Q: Which surface of the target, a VRR-NUC domain-containing protein from Burkholderia, does this antibody Fv cover?

A: Mainly two helices and the chain's C-terminal tip, a mix of charged and nonpolar side chains. All structures and binding outcomes here are computed, with no affinity measurements behind them.

Q: Here are the sequences, numbered sequentially along each chain.

Target: MKKLSTLEHEIEDRLVLGLARAGHLCLKFISPGFPGVPDRIVLTADGRVFFIECKAPNMPLRRTQPAVLGLLRKMGHRVEVIDTFAQVEQILAEVCA

Starting design: VH: EVQLVQSGAEVKKPGASVKVSCKASGYTSRVPYPHWVRQAPGQGLEWMGRINIKNGKTNYAQKFQGRVTMTRDTSISTAYMELSRLRSDDTAVYYCARAMMLYWGQGTLVTVSS VL: QSVLTQPPSVSEAPRQRVTISCSGSSSNSNGDNVHWYQQLPGKAPKLLIYYEDFRPAGVSDRFSGSKSGTSASLAISGLQSEDEADYYCAATDLIRKTTVFGGGTKLTVL

The predicted pose of the binder on its target:
């Protein structure tokens, strides 16, 4: 069904566009030797770093992701899993100029 | 849910200073920039400045540079705006706002009269 | 000095559509980073549109934002009497880290 993947794409697109409009970088995060990392790393204009995983509504994380996200949080990194436009709004509110 | 509660109305004489407080409750530590906006009676909104609560750095509107001081006390989740050398045209409602001004305080009426 | 220009007032009949313009004269006016606020009489402002065309949760889809060049616009469709308010645009200069409000537009629904 077209709507499942379309909604996830729209949520991610708003996140990326909103962060760019706020003067930040929302980059694709890839670690070939370490699967399960979050999809996105955010670098704010004021020097903060955090991670975001975008999902379609109610879609589960992939098998390796819960352990990796948990590890990152235990190390003290902020990691968000988002699947709604309201969550994008909250992130943009937190990092706006 | 963020709520912003401001200190009460003030009456001041010309030449005095006023310090308005804005206490954030609920979601506070991840919303970094209190803004201050005022509105004179019958007039539009006027941005005064903002403060970064993480490091205390401020950015002020040119009109208020030299008269406004914005501070914060992170231990009580409170931001402050102080305006000095008050004159009658500083009579206004003073608002704090956060998060792209998604959250607004209730406003503080400051009246400057002789 | 940064200036955002809005018409002082607009009016339109119920159920019709109105647009309110917001144009700048310097670095904070290319239509980027523009937000829109509604202020009902006696109330604090309420965010309607952020970052040109994003709508906060709980704001009716009758409100929409757009940009064209150095100008931004707020559109209100299906006008209702409760839409009578003052409307402000605001723009943030990411280099100077300052914000400016437009002068405001009073909307009357006739």
């Amino acid at each position: 069904m077209k709507k499942l993947s379309t909604l996830e794409h729209e949520i991610e697109d708003r996140l990326v566009l909103g962060l760019a409009r706020a003067g930040h970088l929302c980059l694709k995060f890839i670690s070939p030797g370490f699967p399960g990392v979050p999809d996105r790393i955010v670098l704010t204009a004021d020097g903060r770093v955090f991670f975001i995983e975008c999902k379609a509504p109610n879609m589960p994380l992939r098998r390796t992701q819960p352990a990796v996200l948990g590890l990152l949080r235990k190390m003290g990194h902020r990691v968000e899993v988002i699947d709604t436009f309201a969550q994008v709004e909250q992130i943009l509110a937190e990092v706006c100029a | 849910e963020v709520q912003l509660v401001q200190s009460g109305a003030e009456v001041k004489k010309p030449g005095a200073s006023v310090k308005v407080s804005c206490k954030a409750s609920g979601y506070t530590s991840r919303v970094p920039y209190p803004h201050w906006v005022r509105q004179a009676p019958g007039q539009g909104l006027e941005w005064m400045g903002r403060i970064n609560i993480k490091n205390g750095k401020t950015n002020y509107a040119q009109k208020f540079q030299g008269r406004v001081t914005m501070t914060r006390d992170t231990s009580i989740s409170t931001a402050y705006m102080e305006l000095s050398r008050l004159r009658s045209d500083d009579t206004a409602v003073y608002y704090c706002a956060r998060a792209m001004m998604l959250y607004w305080g209730q406003g503080t009426l400051v009246t400057v009269s002789s | 000095q940064s200036v955002l220009t809005q018409p002082p007032s607009v009016s339109e009949a119920p159920r019709q559509r109105v647009t309110i313009s917001c144009s700048g004269s310097s670095s904070n006016s290319n239509g980027d980073n523009v937000h829109w606020y509604q202020q009902l009489p006696g109330k604090a402002p309420k965010l309607l549109i952020y970052y040109e065309d994003f709508r906060p949760a709980g704001v009716s889809d009758r409100f929409s934002g757009s940009k064209s060049g150095t100008s931004a616009s707020l559109a209100i469709s299906g006008l209702q009497s409760e839409d009578e308010a003052d409307y402000y645009c605001a723009a943030t200069d990411l280099i100077r880290k300052t914000t400016v409000f437009g002068g405001g537009t009073k909307l009357t629904v006739l």

With that as the working design, does the mutant with heavy Arg50Lys, light Tyr51Arg and light Leu94Asp hold the target more tightly?

A: Seemingly not; its predicted grip loosens greatly, leaving no reliable pose. Light Tyr51 lies against target Arg21 and Ala22, and light Leu94 against Ala22. Arginine may repel Arg21, while aspartate is a poor partner for alanine's methyl group.

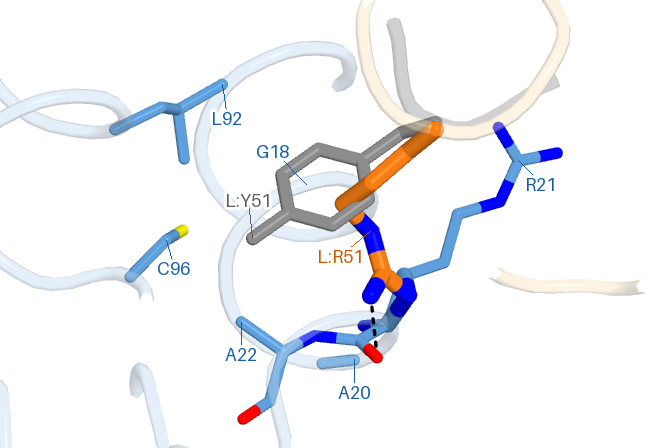
Light Tyr51Arg near target Arg21 and Ala22, with the old side chain gray, the new one orange and target residues blue. Throughout, dashed lines are the polar contacts of just the one model drawn; only those that persist from model to model count as bonds in the text.

Q: Can heavy Tyr33Asp with light Tyr50Arg and Thr92Leu be regarded as beneficial?

A: No, they are predicted to be highly detrimental, and the pose becomes uncertain. Heavy Tyr33 covers target Cys96 and Ala97, while light framework Tyr50 rests on target Glu89. Trading both rings for charges may sacrifice that packing.

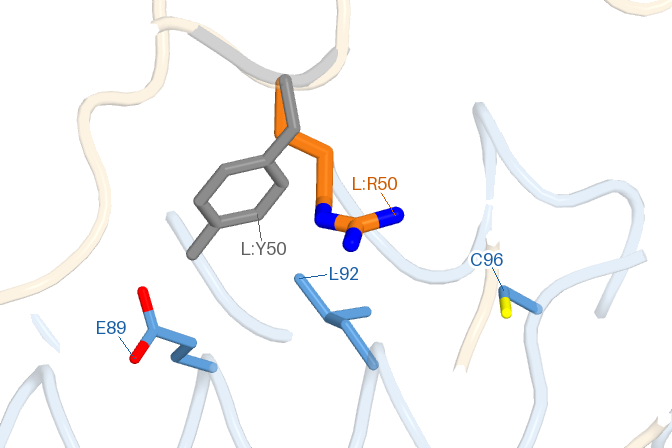
Light Tyr50Arg near target Glu89, overlaid on the earlier pose.

Q: Do heavy Pro32Glu and light Asp53Arg improve binding, or are they a liability?

A: A severe predicted liability, with no dependable placement. Light Asp53 forms a salt bridge with target Arg21, and heavy Pro32 grazes target Glu94. Each replacement would put like charges together.

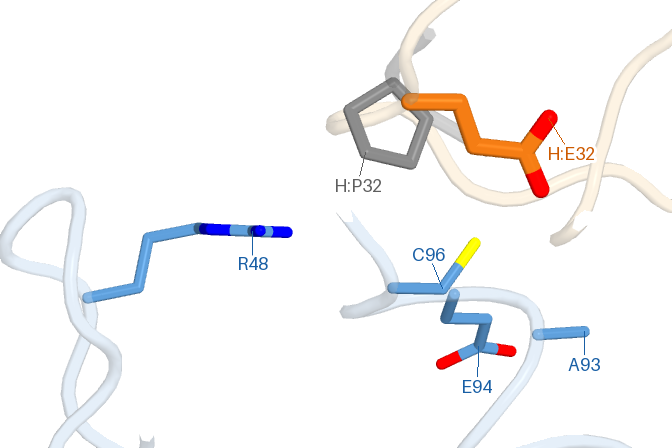
Heavy Pro32Glu near target Arg48 and Glu94, overlaid on the earlier pose.

Q: Is the mutant with heavy Arg30Leu, heavy Arg50Gly and light Tyr51His a stronger binder than the working design?

A: No, it is predicted to be far weaker, its position unresolved. Leucine cannot keep heavy Arg30's salt bridges to target Glu80 and Glu94, and histidine offers target Arg21 a smaller ring. Either could contribute.

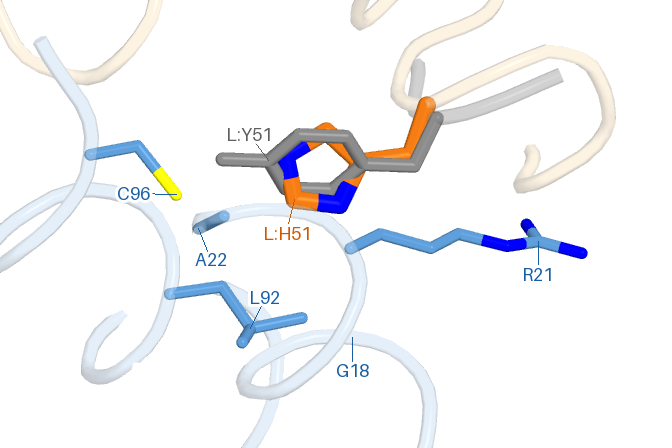
Light Tyr51His near target Arg21 and Ala22.

Q: Would light Tyr51Gln, Phe54Tyr and Ala57His help or hurt?

A: Hurt, according to the prediction, which gives no trustworthy pose. Light Phe54 nestles among target Arg14, Leu17, Gly18 and Leu92, where a hydroxyl may fit poorly. The ring at light 51 also goes, and histidine might disturb light Ala57's backbone hydrogen bond to target Glu89.

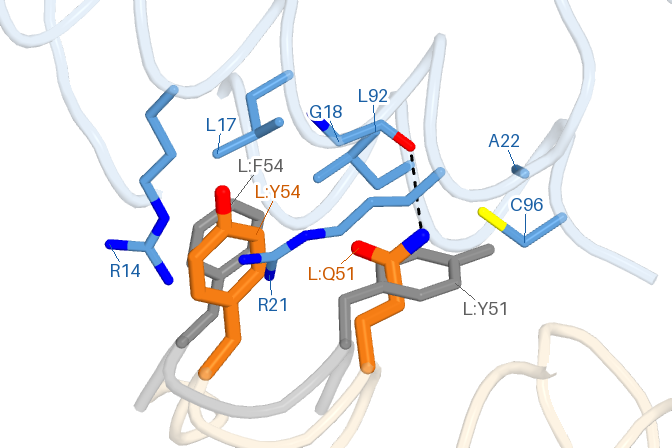
Light Tyr51Gln and Phe54Tyr near target Leu17, Arg21 and Leu92.

Q: How do heavy Tyr27Asn, heavy Ala99Asp and light Pro56Asn compare with the working design?

A: They probably underperform it badly, and the model finds no clear pose. Heavy Tyr27 leans on target Glu94, and heavy Ala99 on target Ala93. Aspartate would bring a charge into that close, nonpolar alanine contact.

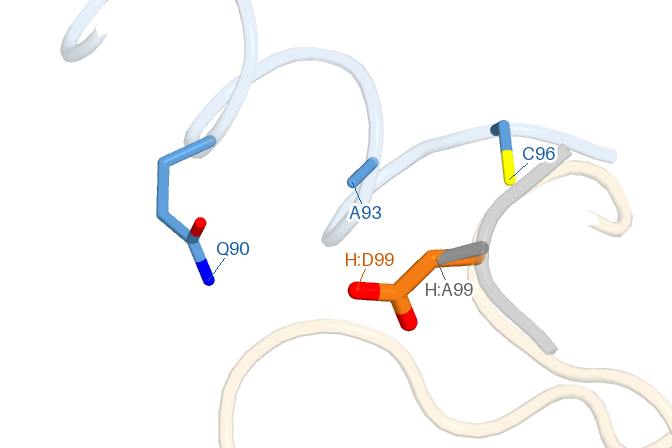
Heavy Ala99Asp near target Ala93, overlaid on the earlier pose.

Q: Do light Asn33Asp, Asp53Lys and Leu94Ile tighten the hold?

A: Seemingly not; the predicted hold is much looser and the pose unsettled. Aspartate lacks the amide donor light Asn33 may use to bond with target Arg21's backbone. Lysine at light 53, like arginine earlier, would turn attraction to Arg21 into repulsion.

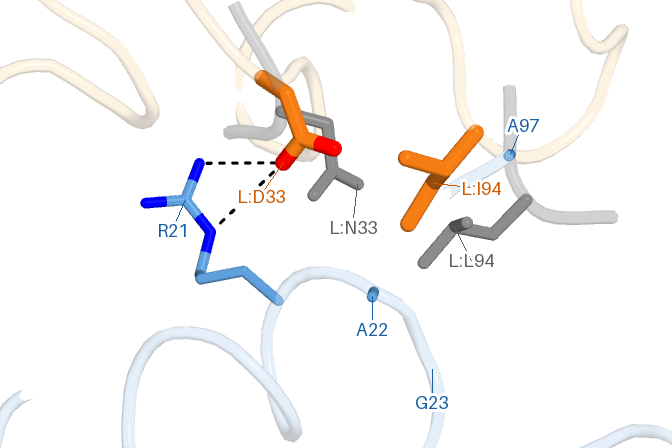
Light Leu94Ile and Asn33Asp near target Arg21 and Ala22.

Q: Are heavy Tyr33Ile and Met100Phe beneficial for engaging the target?

A: Yes, they are predicted to be beneficial, and this becomes the working design. Heavy Ile33 keeps target Cys96 but releases Ala97. Heavy Phe100 keeps methionine's contacts with target Leu92 and Ala93, though not Cys96, and its rigid ring plausibly suits this nonpolar patch. Heavy Val31 now meets target Ala93, heavy Leu102 meets Glu89, and heavy Arg50 hydrogen-bonds to Ala97's backbone. Neither replacement can be credited alone.

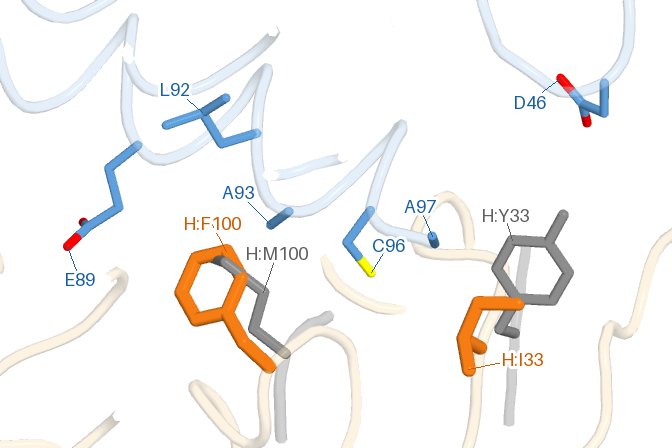
Heavy Met100Phe and Tyr33Ile near target Leu92, Ala93 and Cys96.

Q: Are heavy Phe100His and light Pro56Glu an improvement or a liability?

A: A major predicted liability, leaving the pose in doubt. Histidine is more polar than heavy Phe100, probably a drawback against target Leu92 and Ala93. Glutamate at light 56 could also repel nearby target Glu89.

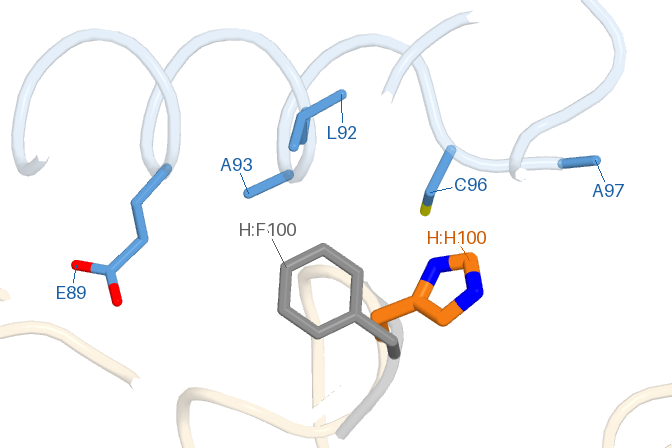
Heavy Phe100His near target Leu92 and Ala93, overlaid on the earlier pose.

Q: Do heavy Leu102Phe and light Tyr50Lys make a stronger binder?

A: No, a much weaker one in the prediction, without a credible pose. Both original residues press against target Glu89. Lysine offers an opposite charge, as arginine did, but tyrosine's broad face may matter more; phenylalanine might also crowd the site.

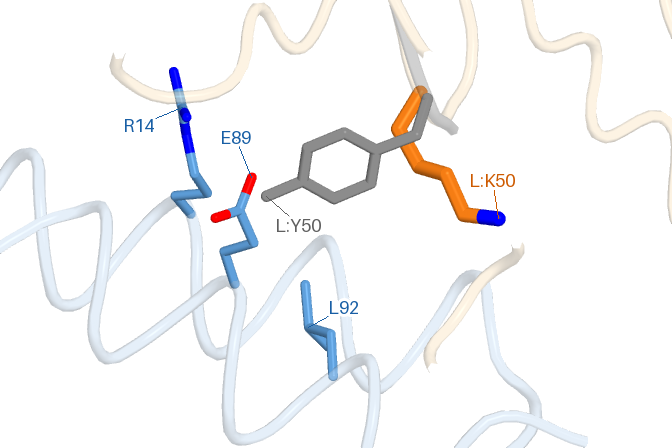
Light Tyr50Lys near target Glu89, overlaid on the earlier pose.

Q: Would heavy Tyr27Gly with light Asp53Asn and Pro56Ala help or hurt the interaction?

A: They are expected to hurt. Heavy Tyr27 covers target Gln90 and Glu94 and hydrogen-bonds to Gln90's backbone; glycine merely brushes Gln90. Neutral light Asn53 loses the salt bridge to target Arg21. Light 56 stays marginal, so those losses are likelier causes.

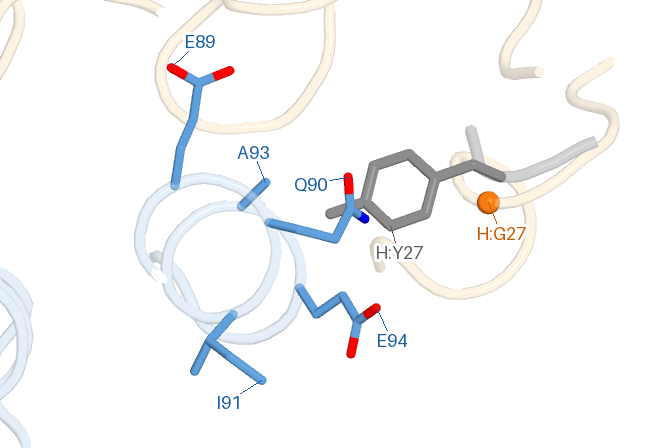
Heavy Tyr27Gly near target Gln90 and Glu94.

Q: How does the mutant with heavy Tyr27Leu, light Asn33Trp and light Phe54Trp fare?

A: It probably falls far short of the working design. Heavy Leu27 still touches target Gln90 but loses the hydrogen bond and Glu94. Both tryptophans lie against target Arg21, yet light Trp54 gives up target Leu92, and heavy Phe100 leaves Ala93. The extra bulk may shift the fit.

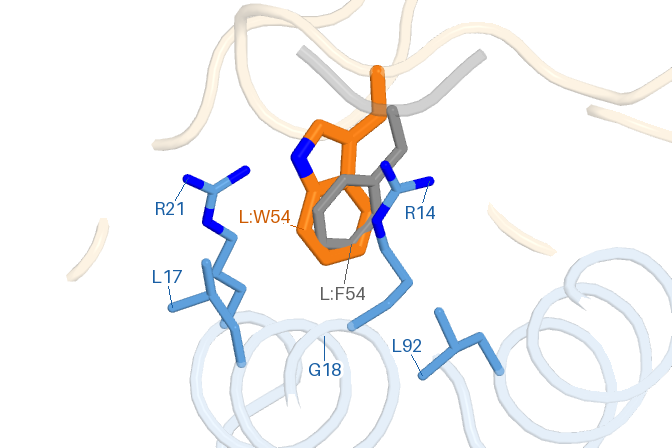
Light Phe54Trp near target Arg14, Arg21 and Leu92.

Q: Does the mutant with heavy Ile33Phe and light Arg55Lys grip more tightly?

A: Seemingly not; its modelled grip loosens. Heavy Phe33 adds target Ala97 to its Cys96 contact, but heavy Arg50 loses its bond to Ala97, perhaps displaced by the ring. Light 55 also loses its backbone hydrogen bond to target Arg14.

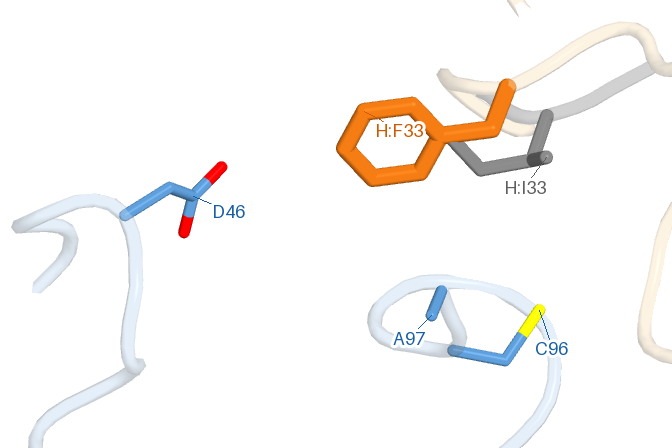
Heavy Ile33Phe near target Cys96 and Ala97.

Q: Can heavy Val31Ile, heavy Ala99Gly and light Pro56Ala be considered beneficial?

A: Yes, they bring a predicted benefit, and all three enter the working design. Heavy Ile31 keeps target Ala93 with a larger nonpolar side chain, heavy Gly99 eases off it, and light Ala56 still only skims target Glu89. The helix may seat better, but the contacts do not clearly explain the gain.

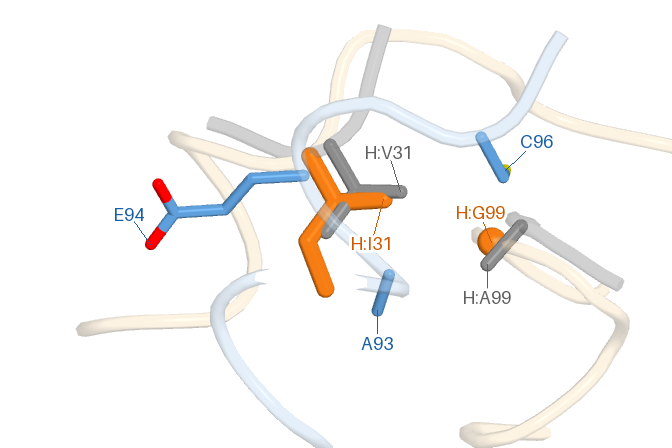
Heavy Val31Ile and Ala99Gly near target Ala93.

Q: Do heavy Pro32Thr, heavy Leu102Tyr and light Tyr51Met improve binding or impair it?

A: They impair predicted binding. Heavy Tyr102 adds a hydrogen bond to target Glu89, but heavy Thr32 retreats from Glu94. Light Met51 keeps target Arg21 and gains Gly18 while losing Ala22 and Leu92, suggesting that tyrosine spans the two helices better.

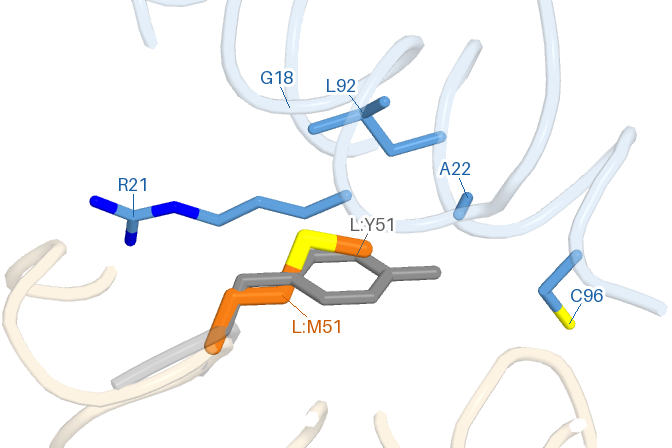
Light Tyr51Met near target Arg21, Ala22 and Leu92.

Q: Is the mutant with heavy Arg50Ser, light Tyr50Trp and light Phe54Leu stronger?

A: No, it is computed to be far weaker. Heavy Ser50 loses the bond to target Ala97, and light Leu54 keeps Arg14 but not Leu17, Gly18 or Arg21. Light Trp50 extends onto target Leu92 and Ala93 while heavy Phe100 loses both, so the rings may compete for space.

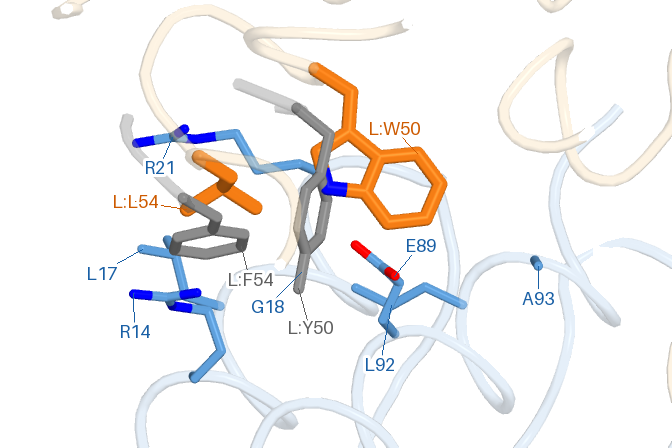
Light Phe54Leu and Tyr50Trp near target Arg14, Glu89 and Leu92.

Q: Would heavy Pro34Asn, heavy Lys57Asn and light Glu52Gln help or hurt?

A: Help, the prediction says, so all three are carried forward. Neither heavy position touches the target steadily, before or after, and light Gln52 gives up a salt bridge to target Arg21. Heavy Phe100 gains target Cys96, hinting at an indirect adjustment, but the cause remains unclear.

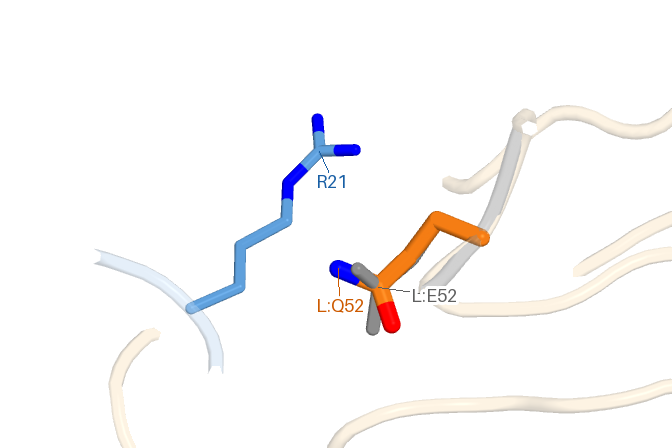
Light Glu52Gln near target Arg21.

Q: How do heavy Tyr27Met, heavy Arg50Gln and light Phe54Leu compare with the working design?

A: They probably underperform it. Heavy Met27 stays on target Gln90 but loses Glu94, and heavy Gln50 drops the bond to target Ala97. Light Leu54 again reaches only target Arg14. New contacts from light Tyr50 and Ala57 apparently do not compensate.

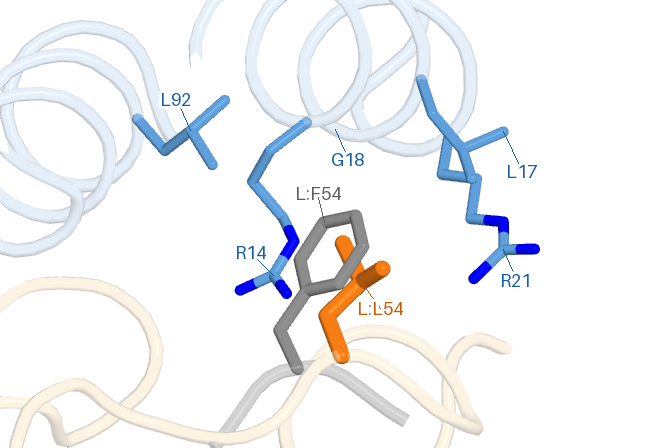
Light Phe54Leu near target Arg14, Leu17 and Leu92.

Q: Which design comes out best overall?

A: The one with heavy Val31Ile, Tyr33Ile, Pro34Asn, Lys57Asn, Ala99Gly and Met100Phe, plus light Glu52Gln and Pro56Ala. It is predicted to bind far better than the start, with a confidently modelled interface.

Final design: VH: EVQLVQSGAEVKKPGASVKVSCKASGYTSRIPINHWVRQAPGQGLEWMGRINIKNGNTNYAQKFQGRVTMTRDTSISTAYMELSRLRSDDTAVYYCARGFMLYWGQGTLVTVSS VL: QSVLTQPPSVSEAPRQRVTISCSGSSSNSNGDNVHWYQQLPGKAPKLLIYYQDFRAAGVSDRFSGSKSGTSASLAISGLQSEDEADYYCAATDLIRKTTVFGGGTKLTVL

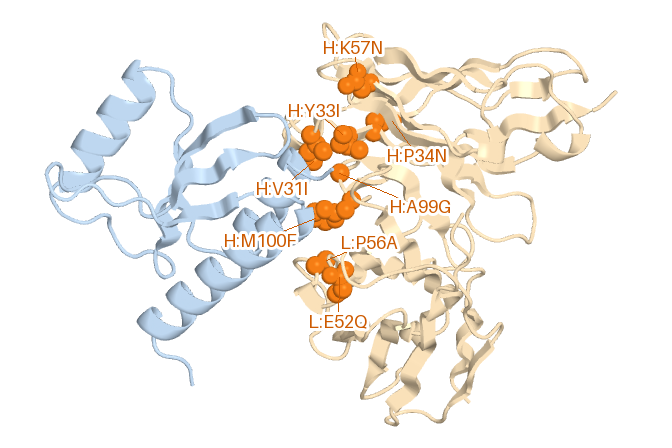
The whole final complex, with the target pale blue, the binder pale orange and side chains that differ from the start as orange spheres.

Q: What does this target want from a binder?

A: The predictions favor nonpolar cover for target Leu92, Ala93 and Cys96, supplied by heavy Phe100, Ile31 and Ile33, with little bulk at heavy 99. They favor aromatic rings at light Tyr51 and Phe54, spanning target Arg21 and Leu92, at light Tyr50 against target Glu89, and at heavy Tyr27 against target Gln90 and Glu94.

Around these, they favor an acid at light 53 for target Arg21, and arginines at heavy 30 and 50 for target Glu94 and Ala97's backbone. Not every salt bridge is needed, as light Gln52 shows.

They disfavor positive charges facing target Arg21, acids near target Glu89 or Glu94, polar groups on the nonpolar patch, and replacing those aromatic residues with either smaller side chains or tryptophan. Since every mutant combines replacements, each preference remains an inference.